Fitting a nanobody to a DUF1934 protein

An arginine stands beside a patch of leucine, methionine and tyrosine side chains on the DUF1934 domain-containing protein from Alloprevotella. This protein is our target, and the site spans several strands and their neighboring loops. Every structure and binding effect described here is computed, and none has been measured.

The target sequence is MQTVTIHTRLITNVGGQTEKIQNTFKGTWGIRDNRHLLSYNEADNGGPTHVLFDMARAELRRMGQVRSRMTFVERERVNSRYITPHGALPMQIHTHRYQAAMSELGGRLEVSYALFLTGSHVSDNKLLIEWEVLN

The starting nanobody is QVQLVESGGGLVQPGGSLRLSCAASGFTFSRSKMNWYRQVPGQGLEWVTSIYAGGRTKYADSVKGRFTVSRDNPKSTVSLQMNSLKPEDTGVYYCMAYVASPDVDFHWGQGTQVTVSS

The predicted pose of the binder on its target:
């Protein structure tokens, strides 16, 4: 596994209002079970975030006080669960576009998707994850 | 840190009214989407209503015409006026804030009990 800088950028639209969120993390990039794995820690969650992906799909897993799994497969609707202190909620991801590109020095993922929680539309999103190898 | 504190729950007879309140802190309230969920006995969490930063509202079909959500940005509060209450409205009501994040970030209060019973 290699040490990387990971940049995330989310453009999210909630009820007609757009927000842009950017973050930078230090993490790792490697191969696990014949797929690529990005791993990093978010300050407030108490556990890692994992992005397991290939050229066709990605799975973003949050492993901490709040647990979630978002699965992105182009033009598919994928059901999952969002685990809260009050119980599990049905979550659904409608992926519109998915693209991954990488080299020896890093790469990027681009995903556009809609998020639903308990059948209710939450947001429309474009997520960009970029990573670059640190020596 | 983000905190959400619900209040105003209680026991009420069918046909009665209650007003729930949610006090928020630790995030930019005026730019957030605020939501009410409920845990009905024998069922999972259920979406009740949302109010967007701009004031637009949406309601579950089961509460339309009976419930009204509102927000007070200067006071960082969300309120839920519940009228014409029915026994099936019984449950724990949670305030929830969506804070936009690449890995999904929902913040929840501790809940307030609403009981509709004769």
């Amino acid at each position: 596994m290699q040490t990387v800088t990971i940049h995330t950028r989310l453009i999210t639209n909630v009820g007609g209002q757009t927000e842009k969120i950017q973050n930078t993390f230090k993490g790792t990039w490697g191969i696990r079970d014949n797929r690529h794995l990005l791993s990093y820690n978010e300050a407030d969650n108490g556990g890692p975030t994992h992005v397991l992906f290939d050229m066709a799909r990605a799975e973003l897993r949050r492993m901490g006080q709040v647990r979630s799994r978002m699965t992105f497969v182009e033009r598919e609707r994928v059901n999952s669960r969002y685990i809260t202190p009050h119980g599990a909620l049905p979550m659904q991801i409608h992926t519109h576009r998915y693209q991954a590109a990488m080299s020896e020095l890093g790469g990027r993922l681009e995903v556009s998707y809609a998020l639903f929680l308990t059948g209710s539309h939450v947001s429309d999103n474009k997520l960009l994850i970029e990573w670059e190898v640190l020596n | 840190q983000v905190q959400l504190v619900e209040s105003g729950g209680g026991l009420v007879q069918p046909g009665g009214s209650l007003r729930l309140s949610c006090a928020a802190s630790g995030f930019t309230f005026s730019r957030s989407k605020m939501n009410w969920y409920r845990q009905v006995p024998g069922q999972g969490l259920e979406w009740v209503t949302s109010i967007y930063a701009g004031g637009r509202t949406k309601y579950a079909d089961s509460v339309k015409g009976r419930f009204t959500v509102s927000r007070d940005n200067p006071k960082s509060t969300v309120s839920l006026q519940m009228n014409s209450l029915k026994p099936e409205d019984t449950g724990v009501y949670y305030c929830m804030a969506y804070v936009a994040s690449p890995d999904v970030d929902f913040h929840w209060g501790q809940g307030t009990q609403v009981t509709v019973s004769s």

Numbering is sequential along each chain, with no antibody scheme. Substitutions are always in the nanobody, and the residues they touch are the target's. Each mutant is compared with the parent, the best design up to that point.

1. Problem: In the nanobody's CDR3 loop, Y98 rests on target V14 and V122, V104 on M70, Y82 and L115, and F106 on Y82, L117 and V122. What does Y98D/V104I/F106D do? Solution: Predicted binding is greatly reduced. No reliable pose emerges, plausibly because two charges replace rings on a greasy surface.

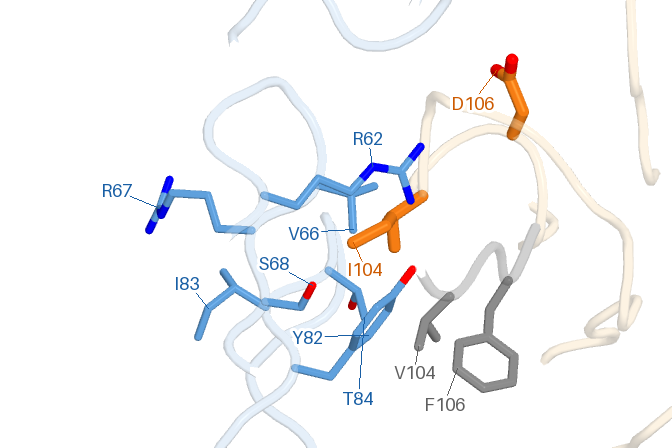
V104I and F106D overlaid on the parent's pose near target R62, Y82 and T84, with old side chains gray, new ones orange and target residues blue. The close-ups each come from a single predicted structure, whose polar contacts are dashed; the text goes by what most predictions agree on, which may be fewer bonds.

2. Problem: What if Y98D/V104Q changes the same tyrosine and valine but spares F106? Solution: This mutant is expected to be a much weaker binder. Its placement is uncertain, and both new side chains are probably too polar for their surroundings.

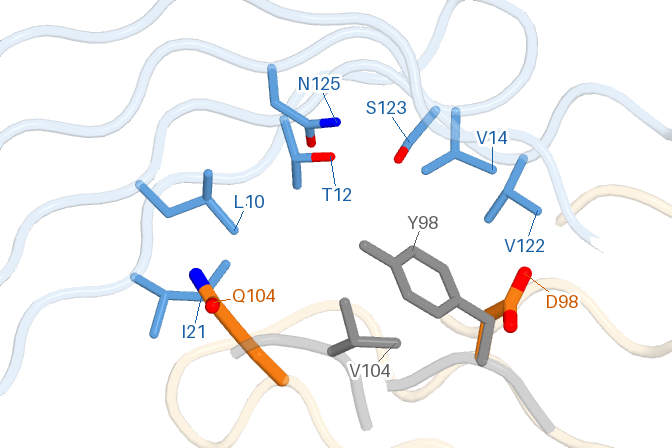
V104Q and Y98D overlaid on the parent's pose, with target L10, V14 and V122.

3. Problem: Y52 in CDR2 lies against target V14 and G15, V104 covers the patch around M70, and D105 forms a salt bridge with R62. How does Y52R/V104S/D105N fare? Solution: It is predicted to bind more weakly. R52 keeps only G15, S104 merely grazes R62 and Y82, and N105 has no lasting partner. Any of these losses could contribute.

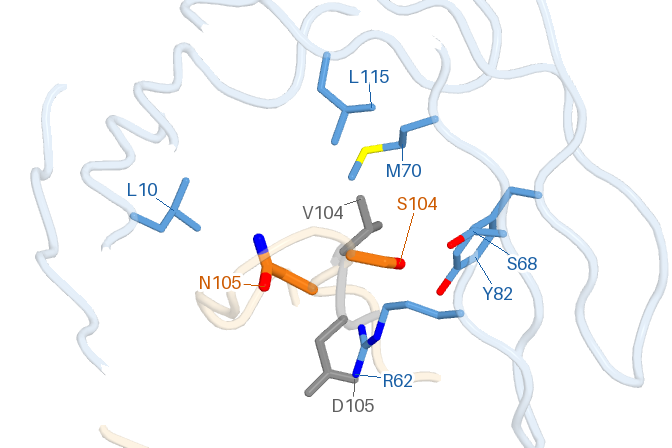
V104S and D105N beside target R62, M70 and Y82.

4. Problem: R31 brushes target E19, M96 brushes L117, Y98 covers V14 and V122, and P102 meets L10 and L127. What follows from R31K/M96E/Y98H/P102A? Solution: The combination is predicted to impair binding severely. Without a trustworthy pose, we can only suspect the added charge and reduced hydrophobic surface in CDR3.

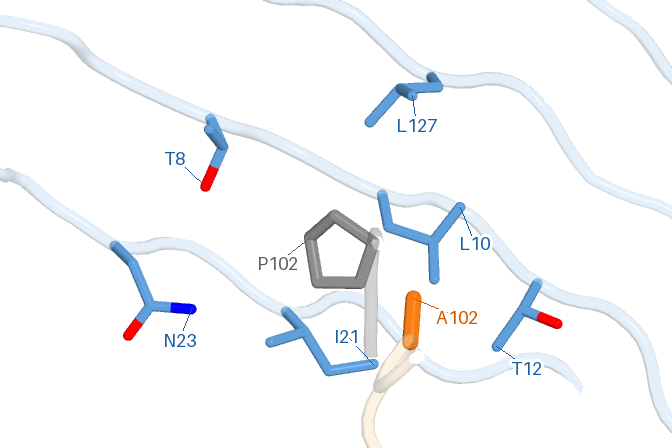
P102A overlaid on the parent's pose near target T8, L10 and L127.

5. Problem: A100 skims target T12, E19 and I21, while F106 sits on Y82, L117 and V122. What about A100P/F106L? Solution: Predicted binding is greatly improved, and this becomes the parent. P100 makes only light contact, and L106 keeps Y82 and L117. Nanobody Y98 trades V14 for L115, and Q39 and Y52 gain hydrogen bonds to the target backbone. Proline may stiffen the loop while leucine lets it settle, but their effects cannot be separated here.

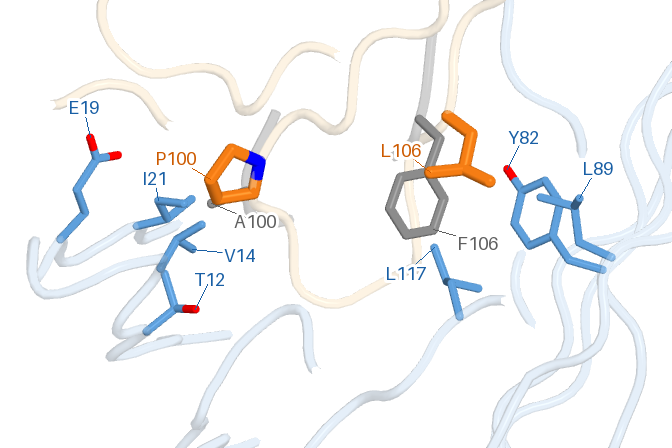
F106L and A100P among target T12, I21, Y82 and L117.

6. Problem: K33 touches target V14, Y52 hydrogen-bonds to the H121 backbone, and D103 sits near the similarly charged E42. What does K33L/Y52F/D103T bring? Solution: This mutant is expected to be a stronger binder and is carried forward. L33 and F52 both contact V14, T103 nestles against L60 and R62, and nanobody K58 now bonds to the H121 backbone. Relief of repulsion from E42 is one likely contribution.

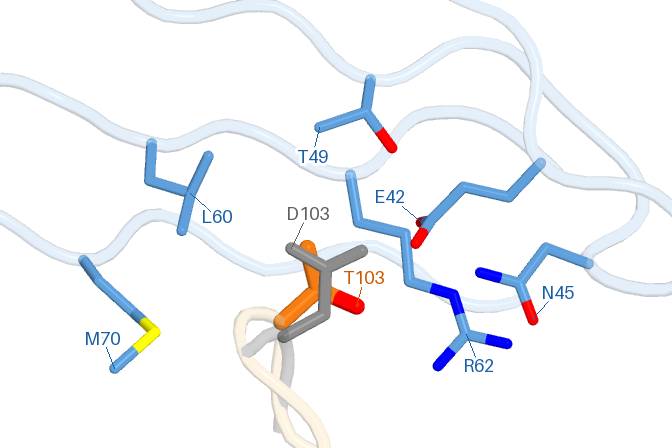
D103T with target E42, L60 and R62.

7. Problem: R31 now forms a salt bridge with target E19. V104 lies on M70, Y82 and L115, and L106 on Y82 and L117. How does R31K/V104G/L106F compare? Solution: Predicted binding is reduced. K31 preserves the bridge and F106 adds L115, but G104 gives up the valine's packing and backbone hydrogen bonds, probably leaving the patch uncovered.

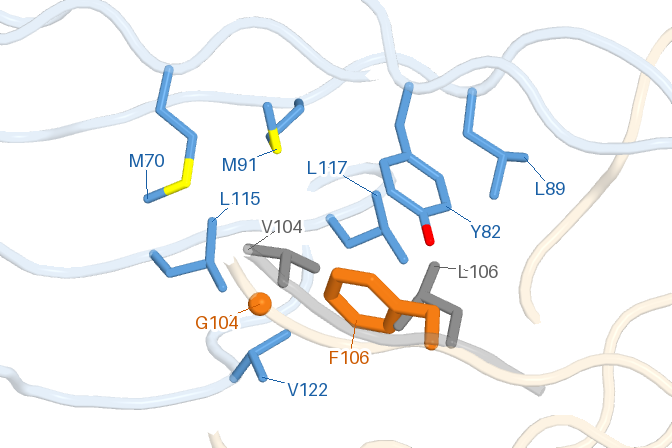
L106F and V104G near target M70, Y82, L115 and L117.

8. Problem: Y98 contacts target L115 and V122 and hydrogen-bonds to S123, with V104 nearby on the M70 patch. What happens with the larger side chains of Y98W/V104F? Solution: The mutant is predicted to bind far more weakly. W98 reaches more residues, but F104 loses Y82 and its backbone hydrogen bonds, and nanobody P102 slips off L10 and L127. The extra bulk seems to displace the loop.

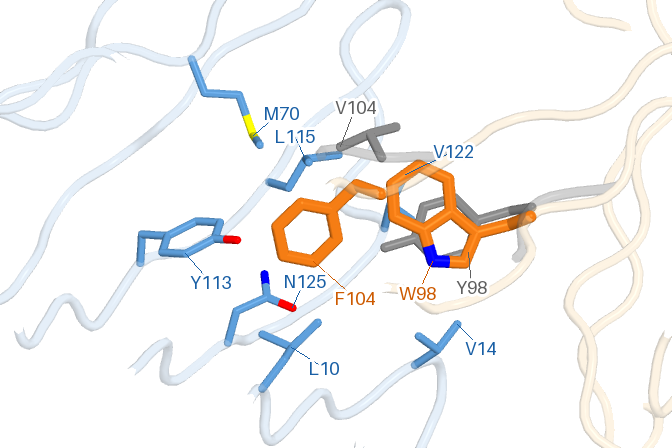
V104F and Y98W with target M70, L115 and V122.

9. Problem: T103 leans on target L60 and R62, D105 pairs with R62, and L106 rests on Y82 and L117. What is the effect of T103R/D105S/L106H? Solution: It is predicted to impair binding. R103 gains a salt bridge to E42 but brings positive charge close to R62, just as S105 removes that arginine's partner. H106 hydrogen-bonds to Y82, yet may suit this nonpolar spot less well than leucine.

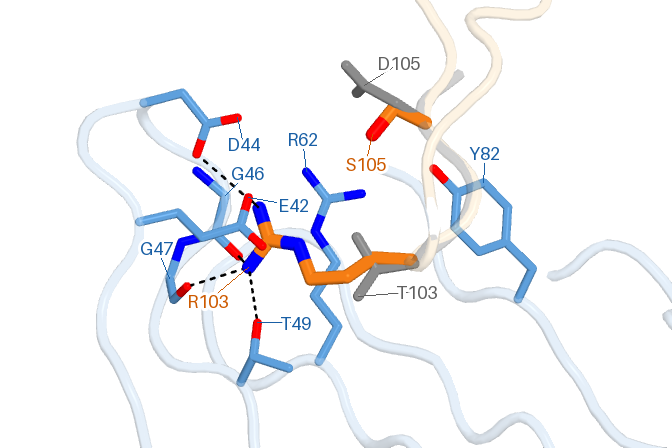
T103R and D105S near target E42, T49 and R62.

10. Problem: Y98 touches target L115, V122 and S123, and S101 grazes L10 and I21. What does Y98W/S101T do? Solution: A much weaker binder is expected. W98 adds L117 and loses the S123 bond, while T101 hardly meets the target. These small changes do not explain so large a drop, though both tryptophan mutants fare badly.

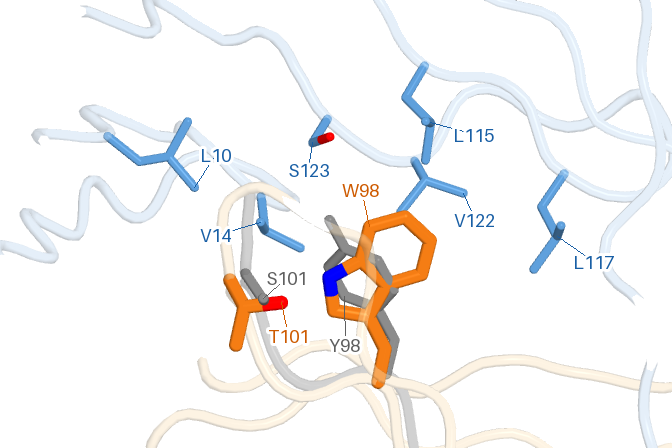
Y98W and S101T beside target L10, L115, L117 and V122.

11. Problem: K58 hydrogen-bonds to the backbone of target H121, and L106 contacts Y82 and L117. How does K58R/L106F fare? Solution: It is predicted to bind more weakly. R58 loses that bond. F106 keeps the leucine's partners, but nanobody V104 loses its backbone bond to Y82, hinting that the ring nudges the loop.

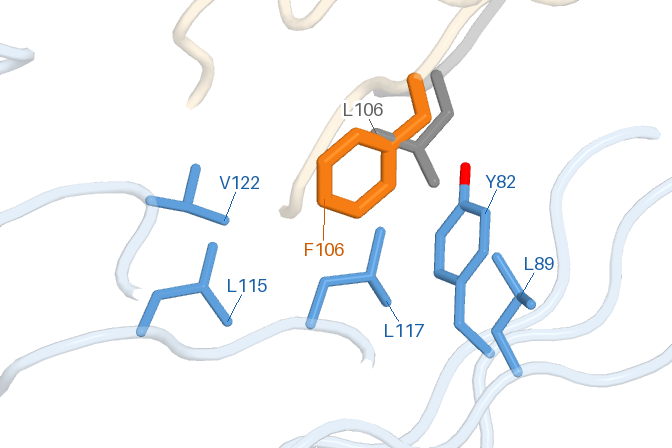
L106F with target Y82, L115 and L117.

12. Problem: A53 brushes target Q17, Y98 offers its hydroxyl to S123, and D105 pairs with R62. What comes of A53V/Y98F/D105E? Solution: Predicted binding is essentially unchanged, so the parent stays. V53 settles on Q17 and F98 contacts L115, L117 and V122, while the S123 bond and R62 salt bridge disappear. Either those polar links matter little or the new packing offsets them.

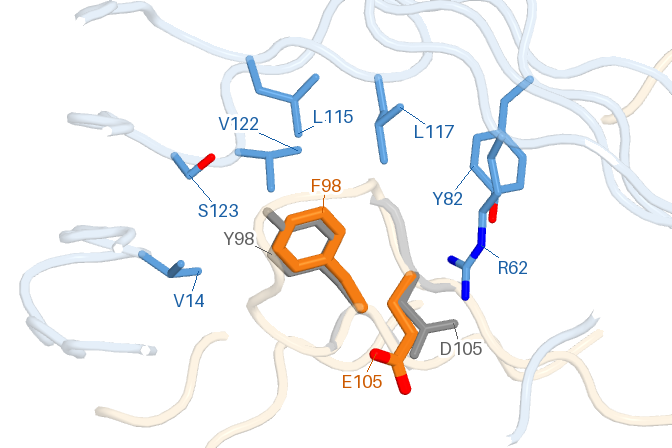
Y98F and D105E near target R62, L115, V122 and S123.

13. Problem: F52 lies on target V14 and G15, A53 skims Q17, and T103 meets L60 and R62. What about F52Y/A53G/T103G? Solution: The mutant is expected to bind about as well as the parent, which is kept. Y52 regains its bond to the H121 backbone, and G103 bonds to R62 through its own backbone. Avoiding charge at 103 may matter more than threonine's packing.

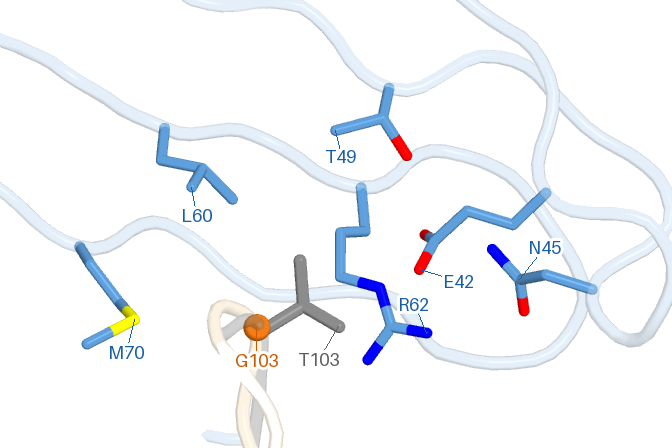
T103G beside target E42, L60 and R62.

14. Problem: R31 pairs with target E19, S32 has no steady partner, A53 brushes Q17, and P102 touches L10 and L127. What does R31V/S32A/A53G/P102I do? Solution: It is predicted to improve binding and becomes the parent. I102 keeps both leucines and adds T8, while V31 touches E19 without a salt bridge. Nanobody G54 and K58 gain hydrogen bonds to Q17 and S120. Fuller hydrophobic coverage and a reseated CDR2 could both help.

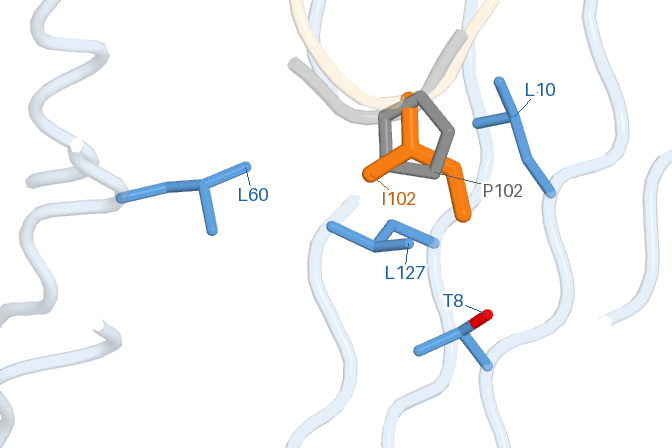
P102I among target T8, L10, L60 and L127.

15. Problem: Y98 lies on target L115 and V122, P100 on V14, S101 near L10 and I21, and T103 against L60 and R62. What results from Y98D/P100F/S101G/T103R? Solution: Predicted binding is sharply reduced. As with every Y98D mutant, no dependable pose is found. Charge on a hydrophobic surface is a likely culprit, though the loop's shape may also change.

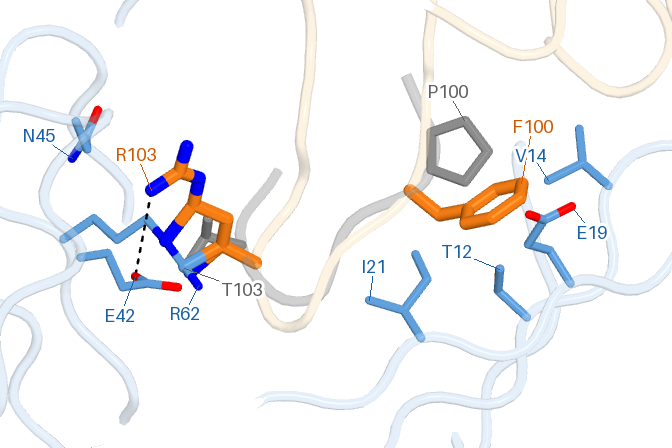
T103R and P100F overlaid on the parent's pose near target V14, I21, E42 and R62.

16. Problem: G53 and R56 lightly touch target Q17 and G15, T103 contacts L60 and R62, and D105 pairs with R62. How does G53N/R56V/T103S/D105G compare? Solution: This mutant is expected to be a weaker binder. N53 and S103 hydrogen-bond to Q17 and E42, but V56 has no steady contact, the salt bridge goes, and nanobody G54 and K58 lose their hydrogen bonds. The losses apparently outweigh the gains.

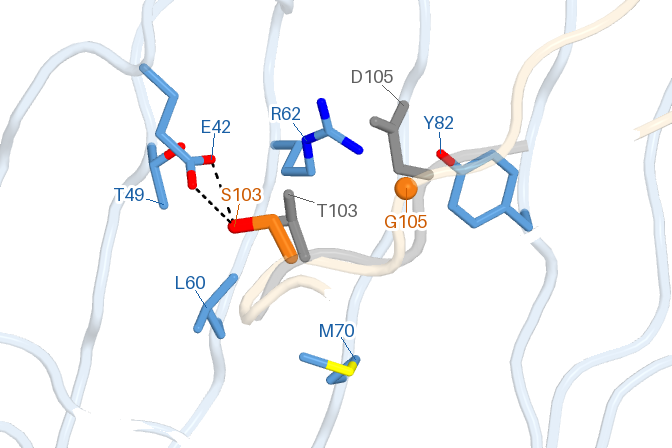
T103S and D105G near target E42, L60, R62 and Y82.

The best design is mutant 14, which also carries the substitutions of mutants 5 and 6. It is predicted to bind far more tightly than the starting nanobody, with a confidently modelled interface.

Its sequence is QVQLVESGGGLVQPGGSLRLSCAASGFTFSVALMNWYRQVPGQGLEWVTSIFGGGRTKYADSVKGRFTVSRDNPKSTVSLQMNSLKPEDTGVYYCMAYVPSITVDLHWGQGTQVTVSS

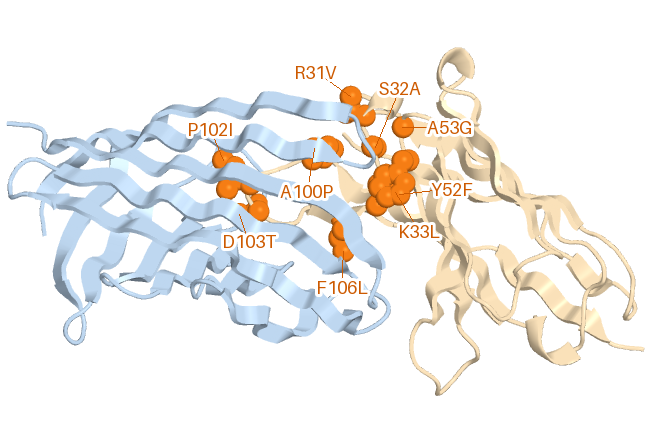
The whole final complex, with the target pale blue, the nanobody pale orange and side chains that differ from the start as orange spheres.

What does this target want? Since substitutions came in groups, individual preferences are inferences. The predictions favor a CDR3 that covers the hydrophobic strands with well-sized side chains: tyrosine or phenylalanine at 98 on target L115 and V122, proline at 100 by V14, isoleucine at 102 on L10 and L127, valine at 104 on M70 and Y82, and leucine at 106 on Y82 and L117. Near target R62, they favor a small neutral residue at 103 and an acidic one at 105, although the salt bridge itself may be dispensable.

Around this core, the favored design keeps an aromatic ring at 52 against target V14 and G15, and K58 bonded to S120 and H121. Framework residues L45, Y94 and W108, never varied, hold the target's H86 loop. The predictions argue against aspartate, histidine or tryptophan at 98, arginine at 103, and moving away from valine at 104. Extra contacts alone do not ensure tighter predicted binding.